The target is the gamma subunit of sarcosine oxidase from Jannaschia, or possibly one domain of it, and the binder is a 77-residue minibinder.

Target sequence: MASLIARSPAEGLLPVTCGALTLSEVVPEAITSLMALRDATFPLPAPGKAVQRGGGLLMWSGRNQALLIGPRPDQIPDIAMTDQSDAWAVLRLSGQGAADVLARLTPLDLRDAAFPEGAVARSLLGHMNAHFHRVDTETWDMMVFRSMTASAVHEILRGMRGVAARG

Starting binder sequence: SIKERFERHPQAVPYLDGFEVRDPDGRTLSDDADVRAALLAMSDEELEEVFRRALRAYADDEEKARLFRAILDGEPV

Folding the sequences together gives this model.
């Protein structure tokens, strides 16, 4: 019996290093969308928040919604769960100047006080909807729709070259 | 049937460009004709899951999503 295997969205495009910055792809075991139904008691993260759960990152993704980046969880009462592993690309920008690159591409305030380590947000990356996660001081993950991967990589790489050129 | 609808949409195989189709031995099928044949050999339920998975992966790509919905639901392209 034939089987269908997803290629990683940025296969052949990443990693790329420019100056102190590296753009790479994160390929998690799974990505699961969780949506709280009327009577749900399982705690989903508040806006801007993410928690470690079940070997993965459970991050706020919208009203009554979260994304779990990592191993697929067991069923949870009154939580609608949808496998979205194939729908997203996860791009990791790391190194000194990462926030400077992203500041040119997003309306988010990326300063430490406004966007501390571990925080998440939903916003734009260029013209593309994206989820942002500040992994550590100099490391940012961005999730975009799979079909947007090449465009997102192009925009971030252009920004990386701009930061490197300025010094 | 879903197979009849799939056969009517020759773009479906090229539109699965983010996926590999592998034979039972784990070898990647590289020719669109081989991919088509392998997909047609699936059960209707398995083929339905292929296109549901494709639709989830490409929901924001209007052209691909419309094609995959047409295969799943029988809607005109």
């Amino acid at each position: 019996m034939a089987s269908l295997i997803a290629r990683s969205p940025a296969e052949g495009l990443l990693p790329v290093t420019c100056g102190a910055l590296t753009l790479s792809e994160v390929v998690p075991e799974a990505i699961t969308s969780l949506m709280a139904l009327r009577d749900a008691t399982f705690p989903l993260p508040a806006p801007g928040k993410a928690v470690q759960r079940g070997g993965g990152l459970l991050m706020w993704s919208g009203r009554n919604q979260a994304l779990l980046i990592g191993p697929r969880p067991d069923q949870i009462p009154d939580i609608a769960m949808t496998d979205q592993s194939d729908a997203w690309a996860v791009l990791r920008l790391s190194g000194q100047g990462a926030a400077d690159v992203l500041a040119r591409l997003t309306p988010l305030d990326l300063r430490d006080a406004a966007f501390p380590e571990g925080a998440v947000a939903r916003s734009l990356l260029g013209h593309m909807n994206a989820h942002f996660h500040r992994v550590d001081t100099e490391t940012w993950d961005m999730m975009v729709f799979r079909s947007m991967t090449a465009s997102a990589v192009h925009e971030i790489l252009r920004g990386m070259r701009g930061v490197a050129a300025r010094g | 049937s879903i197979k009849e609808r799939f056969e009517r949409h020759p773009q479906a195989v090229p539109y699965l460009d983010g996926f590999e189709v592998r034979d039972p031995d784990g070898r990647t099928l590289s020719d669109d004709a081989d991919v088509r044949a392998a997909l047609l050999a699936m059960s209707d339920e398995e083929l339905e899951e292929v296109f549901r998975r494709a639709l989830r992966a490409y929901a924001d790509d209007e052209e691909k999503a419309r094609l995959f919905r047409a295969i799943l639901d029988g809607e005109p392209v």

The site has two neighboring parts. One is the target's N-terminal segment, M1 to R7, which includes a short strand and lies alongside the binder's strand around residues 19 to 22. The other is a patch formed by the target's D86, A87 and F145 to S147, which faces the binder's fourth helix and the loop after it.

All structures and binding effects here are model predictions, and none is an experimental measurement. Each candidate carries one or more edits to the binder and is compared with the working design, the best one so far.

What happens when L16F/E20K is applied to the starting binder? The predicted effect is strongly negative, and the candidate is dropped. The binder's loop residue L16 only grazes the target's R7. Strand residue E20 forms a backbone hydrogen bond with the target's I5 and lies against R7, near the like-charged E11. After the edits, the model cannot place the binder reliably. Lysine might ease repulsion from E11 only to introduce it with R7, but its effect cannot be separated from that of the bulkier F16.

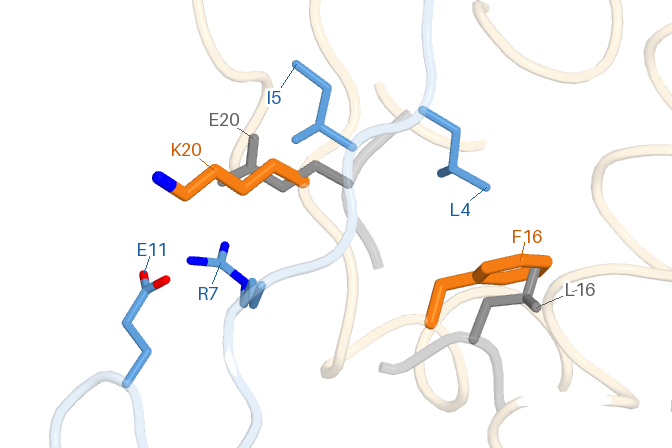
L16F/E20K is shown near the target's L4, I5, R7 and E11, with old side chains in gray, new ones in orange and target residues in blue. Throughout, dashed lines are the polar contacts of just the one model drawn; the discussion ignores those that don't recur across predictions.

How does F19S/Y58F fare? It is computed to be very unfavorable and is not kept. The binder's F19 reaches from its strand to the target's L4, I5, A6 and D86, bridging the two parts of the site, while loop residue Y58 rests against the target's R146. The candidate has no dependable bound position. Replacing a central aromatic ring with small, polar serine seems the likelier cause, although Y58 loses its hydroxyl at the same time.

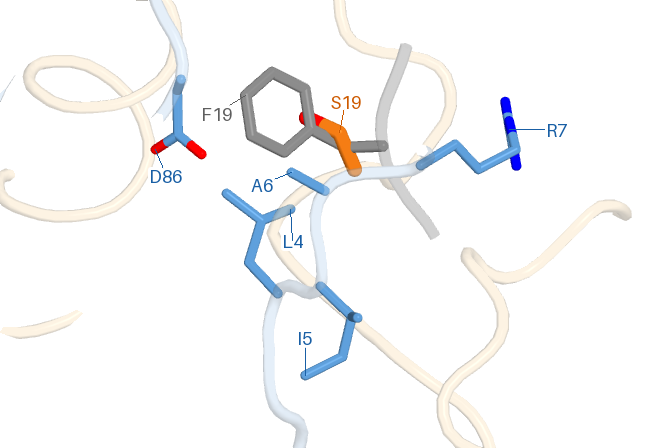
F19S, laid onto the earlier design's pose, is shown with the target's L4, I5, A6, R7 and D86.

What does L16E/A41P do? The predicted effect is negative by a wide margin, so the starting binder remains the working design. The binder's L16 is marginal to the interface, and A41, in the third helix, has no lasting contact with the target, yet the modelled binding mode becomes uncertain. The contacts do not explain this. Proline may disrupt the helix, or L16 may have a hydrophobic role within the binder that glutamate cannot fill.

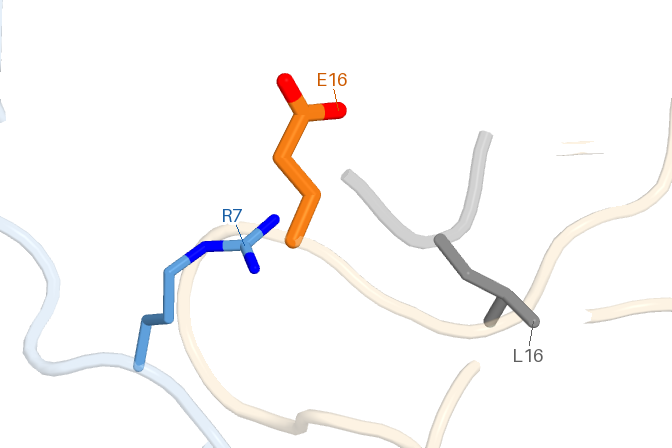
L16E is superimposed on the earlier design's pose beside the target's R7.

What comes of A59P? This edit is computed to be favorable and enters the working design. Alanine in the loop after the binder's fourth helix makes no consistent contact, whereas proline sits against the target's A87 and F145. Its compact, nonpolar ring plausibly suits those hydrophobic side chains, and its restricted backbone may steady the loop.

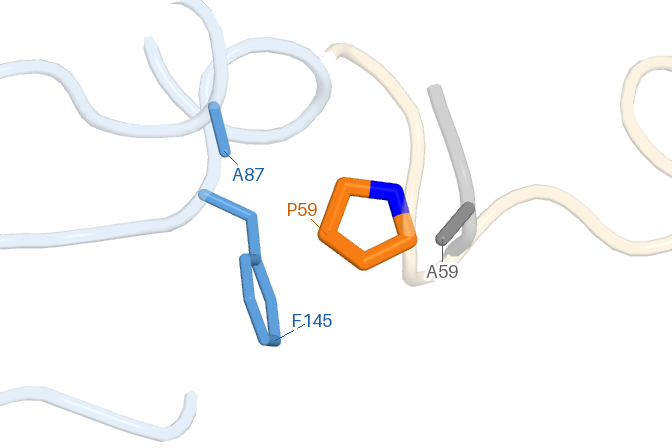
A59P is shown with the target's A87 and F145.

How does G18H/F19W compare with the new working design? The candidate is computed to be far less favorable and is set aside. The binder's H18 keeps glycine's backbone hydrogen bond with the target's R7 and adds contact with R146. W19 still touches the target's L4, I5 and A6, but loses the contact with D86 and the backbone hydrogen bond to R7. Elsewhere, the binder's M42 shifts from the target's A2 to L4, and the binder's R53 loses its hydrogen bond to the L4 backbone. This suggests that added bulk displaces the target's N-terminal segment, though either edit could be responsible.

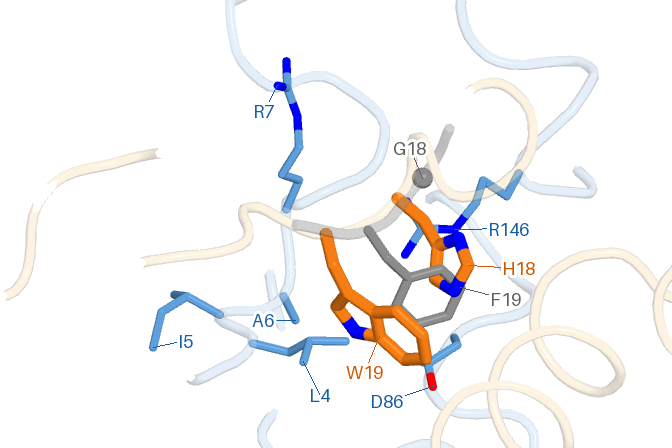
G18H/F19W is shown among the target's L4, I5, A6, R7, D86 and R146.

What is the effect of D60A? The prediction is sharply negative, and aspartate stays. In this binder loop, D60 lies against the target's F145 and hydrogen-bonds to S147. Alanine preserves the F145 contact but has no side-chain group to accept a hydrogen bond, and farther away the binder's V50 loses touch with the target's L4. The polar link to S147 therefore appears to help seat the whole binder.

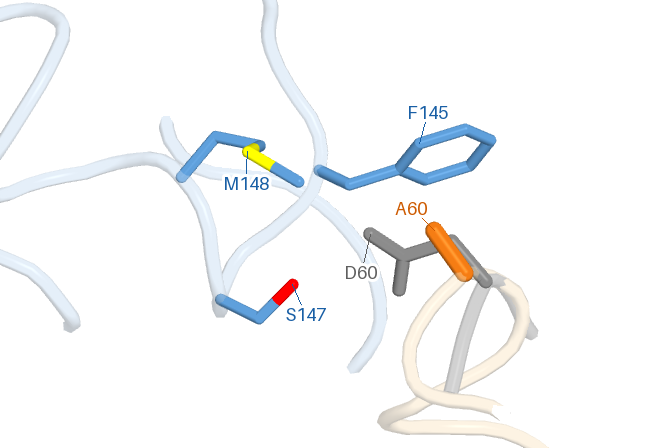
D60A is shown beside the target's F145, S147 and M148.

How does the design respond to P59F? The edit is computed to be unfavorable, so proline is retained. Phenylalanine at this binder position meets the same target residues, A87 and F145, and the contacts alone do not account for the decline. Since proline outperforms both a smaller and a larger hydrophobic residue, its shape or rigidity probably matters more than the amount of nonpolar surface.

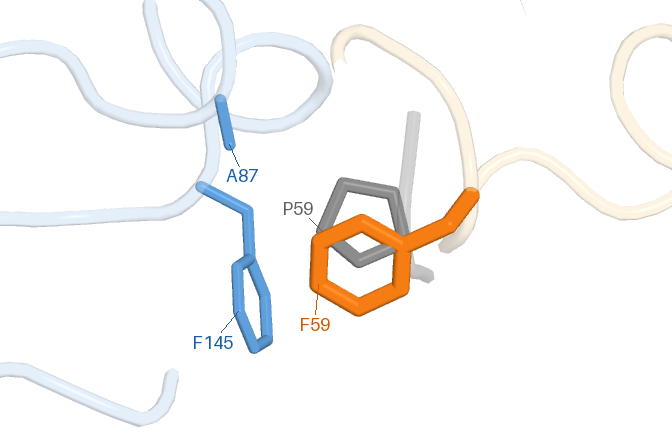
P59F is shown against the target's A87 and F145.

Where does G18L/D60P lead? It has a large negative predicted effect and is discarded. The binder's L18 retains the backbone hydrogen bond with the target's R7 and reaches D86, but P60 no longer holds F145 or S147. The binder's D17 loses its hydrogen bond to R7 and its F19 loses contact with I5 and A6, while its L39 and M42 now touch the target's L4. Removing D60 is already predicted to be costly, so this candidate says little about leucine itself.

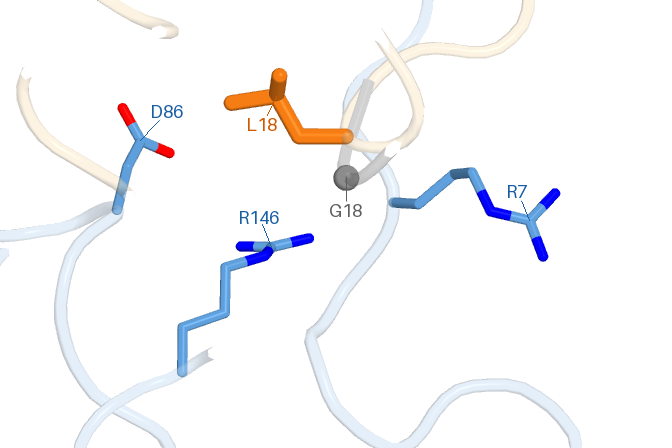
G18L is shown with the target's R7, D86 and R146.

What does G18A do on its own? Its predicted effect is positive, and it is carried forward alongside A59P. Alanine, just before the binder's strand, maintains the backbone hydrogen bond with the target's R7 and gains contact with R146. The binder's V21 also comes to rest against the target's L4. A methyl group may fill a small gap and limit the loop's flexibility. Histidine reaches R146 too, but both it and leucine come with other edits, so a preference for small size remains tentative.

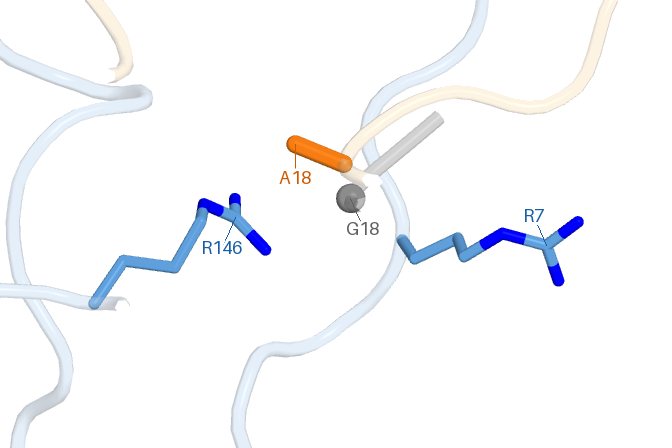
G18A is shown near the target's R7 and R146.

How does F19Y/D73N turn out? The pair is computed to be favorable, and both edits join the working design. The binder's Y19 keeps phenylalanine's contacts with the target's L4, A6 and D86, gives up I5, and adds a hydrogen bond to D86. Tyrosine offers a ring of similar size with a hydroxyl well suited to a carboxylate, a combination that serine and tryptophan lack. Position 73, in the binder's fifth helix, has no sustained target contact before or after. The hydrogen bond is thus the more apparent explanation, but no candidate isolates it.

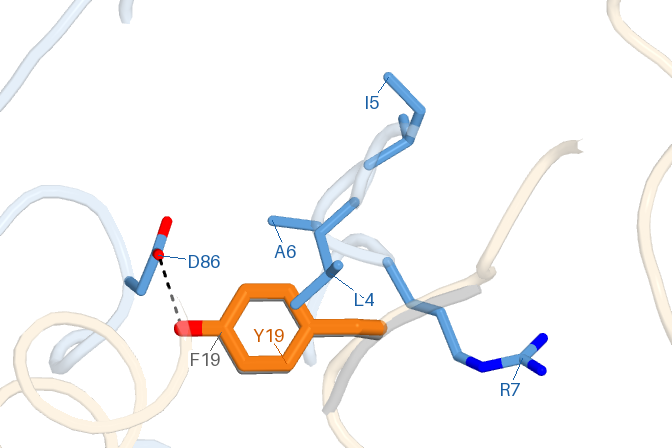
F19Y is shown with the target's L4, I5, A6, R7 and D86.

What follows from A57I? The edit is computed to be highly unfavorable and is rejected. A57, on the binder's fourth helix, sits against the target's D86, and with isoleucine the model finds no convincing placement for the binder. The branched side chain probably crowds a close approach beside a charged group.

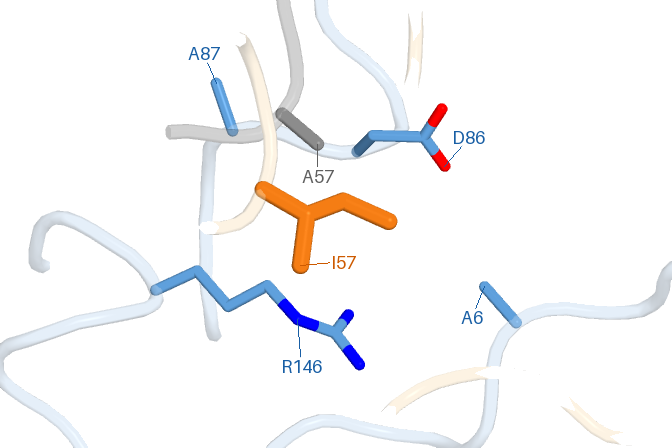
A57I is shown among the target's A6, D86, A87 and R146.

What happens with E48R? The predicted effect is essentially neutral, and the edit is not adopted. This position on the binder's fourth helix has no regular contact with the target under either charge. A backbone hydrogen bond appears between the binder's Y19 and the target's R7, without a clear benefit.

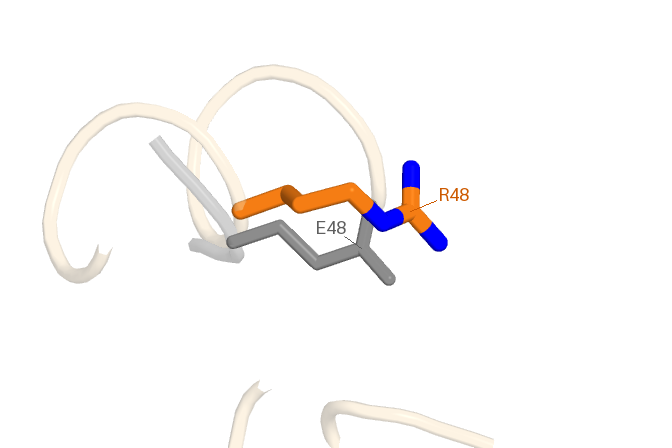
E48R is shown with no target residue close enough to draw.

How does Q11E fare? It is computed to make little difference, so the working design stands. Neither glutamine nor glutamate on the binder's second helix engages the target, which probably explains why the added charge goes unnoticed.

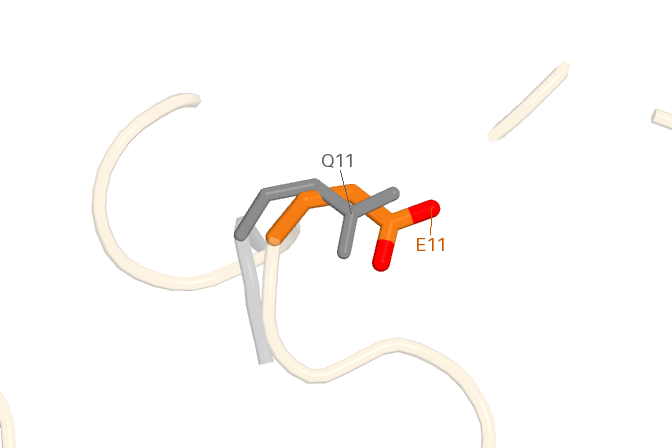
Q11E is shown on the binder, with no target residue nearby.

What about Q11E/S30K? The prediction is about level with the working design, and neither edit is taken up. The binder's loop position 30, like position 11, forms no stable target contact before or after the edit, so the new charges have no evident partner across the interface.

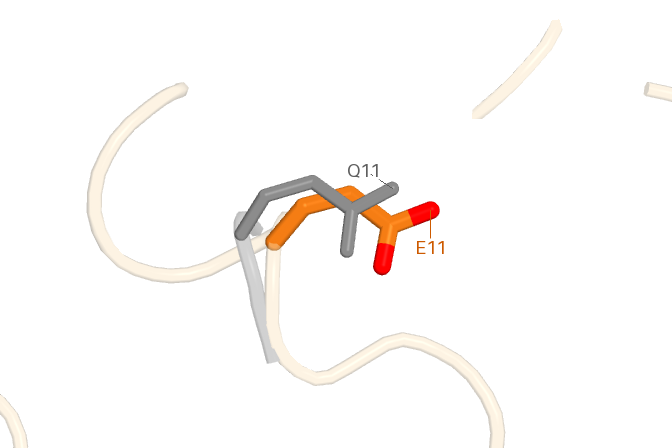
The Q11E edit of this candidate is shown without any target residue in range.

What results from P24A/E46D? The pair is computed to be roughly neutral and is left out. The binder's loop residue P24 and helix residue E46 both touch the target's M1. Alanine maintains that contact, while the shorter aspartate loses it, suggesting that this edge of the interface is forgiving.

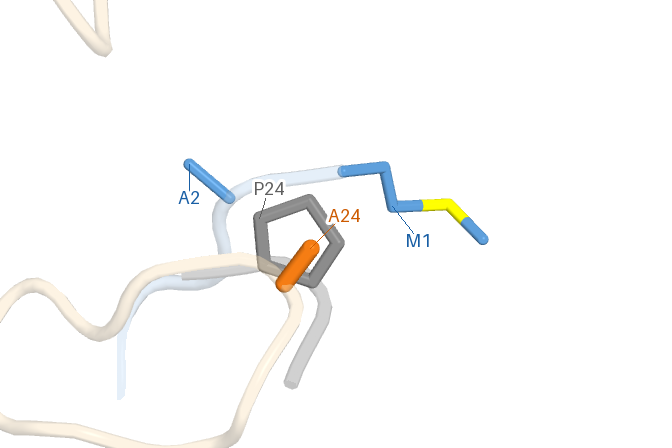
P24A is shown beside the target's M1 and A2.

The best design overall combines G18A/F19Y/A59P/D73N. It is computed to be far more favorable than the start, with a confidently predicted interface.

Final binder sequence: SIKERFERHPQAVPYLDAYEVRDPDGRTLSDDADVRAALLAMSDEELEEVFRRALRAYPDDEEKARLFRAILNGEPV

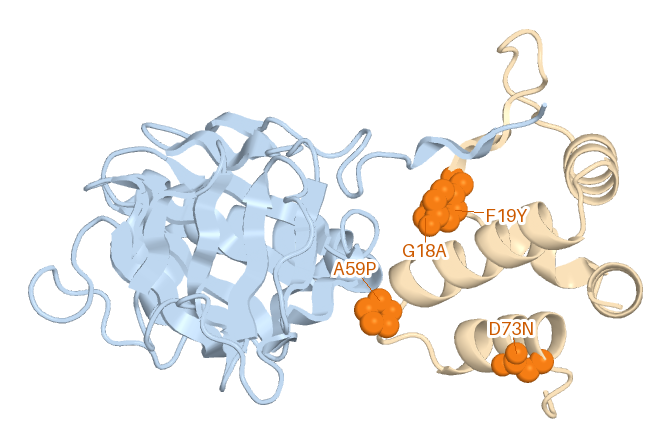
The final complex is shown with the target in pale blue, the binder in pale orange and side chains that differ from the start as orange spheres.

For this target, the predictions favor a binder that pairs with its N-terminal strand while holding the adjacent patch. The backbones of binder residues 18, 20 and 22 hydrogen-bond with the target's R7, I5 and S3, and hydrophobic V21 and V50 cover the target's L4. In the final model, the binder's E20 and R53 form salt bridges with the target's R7 and D86 respectively, and the binder's R56 hydrogen-bonds to the target's D83 backbone.

Among the side chains tried, the predictions favor alanine at binder position 18, a medium-sized aromatic at 19 (probably tyrosine, to hydrogen-bond with the target's D86), alanine at 57, proline at 59 against the target's A87 and F145, and aspartate at 60 for the target's S147. They argue against enlarging 57 or 59 and against removing the polar group at 60. Less certainly, because the edits come in pairs, they discourage bulk at 18, a much smaller or larger residue at 19, lysine at 20, replacing L16, and proline at 41. The edits tried at binder positions 11, 24, 30, 46 and 48 make little predicted difference.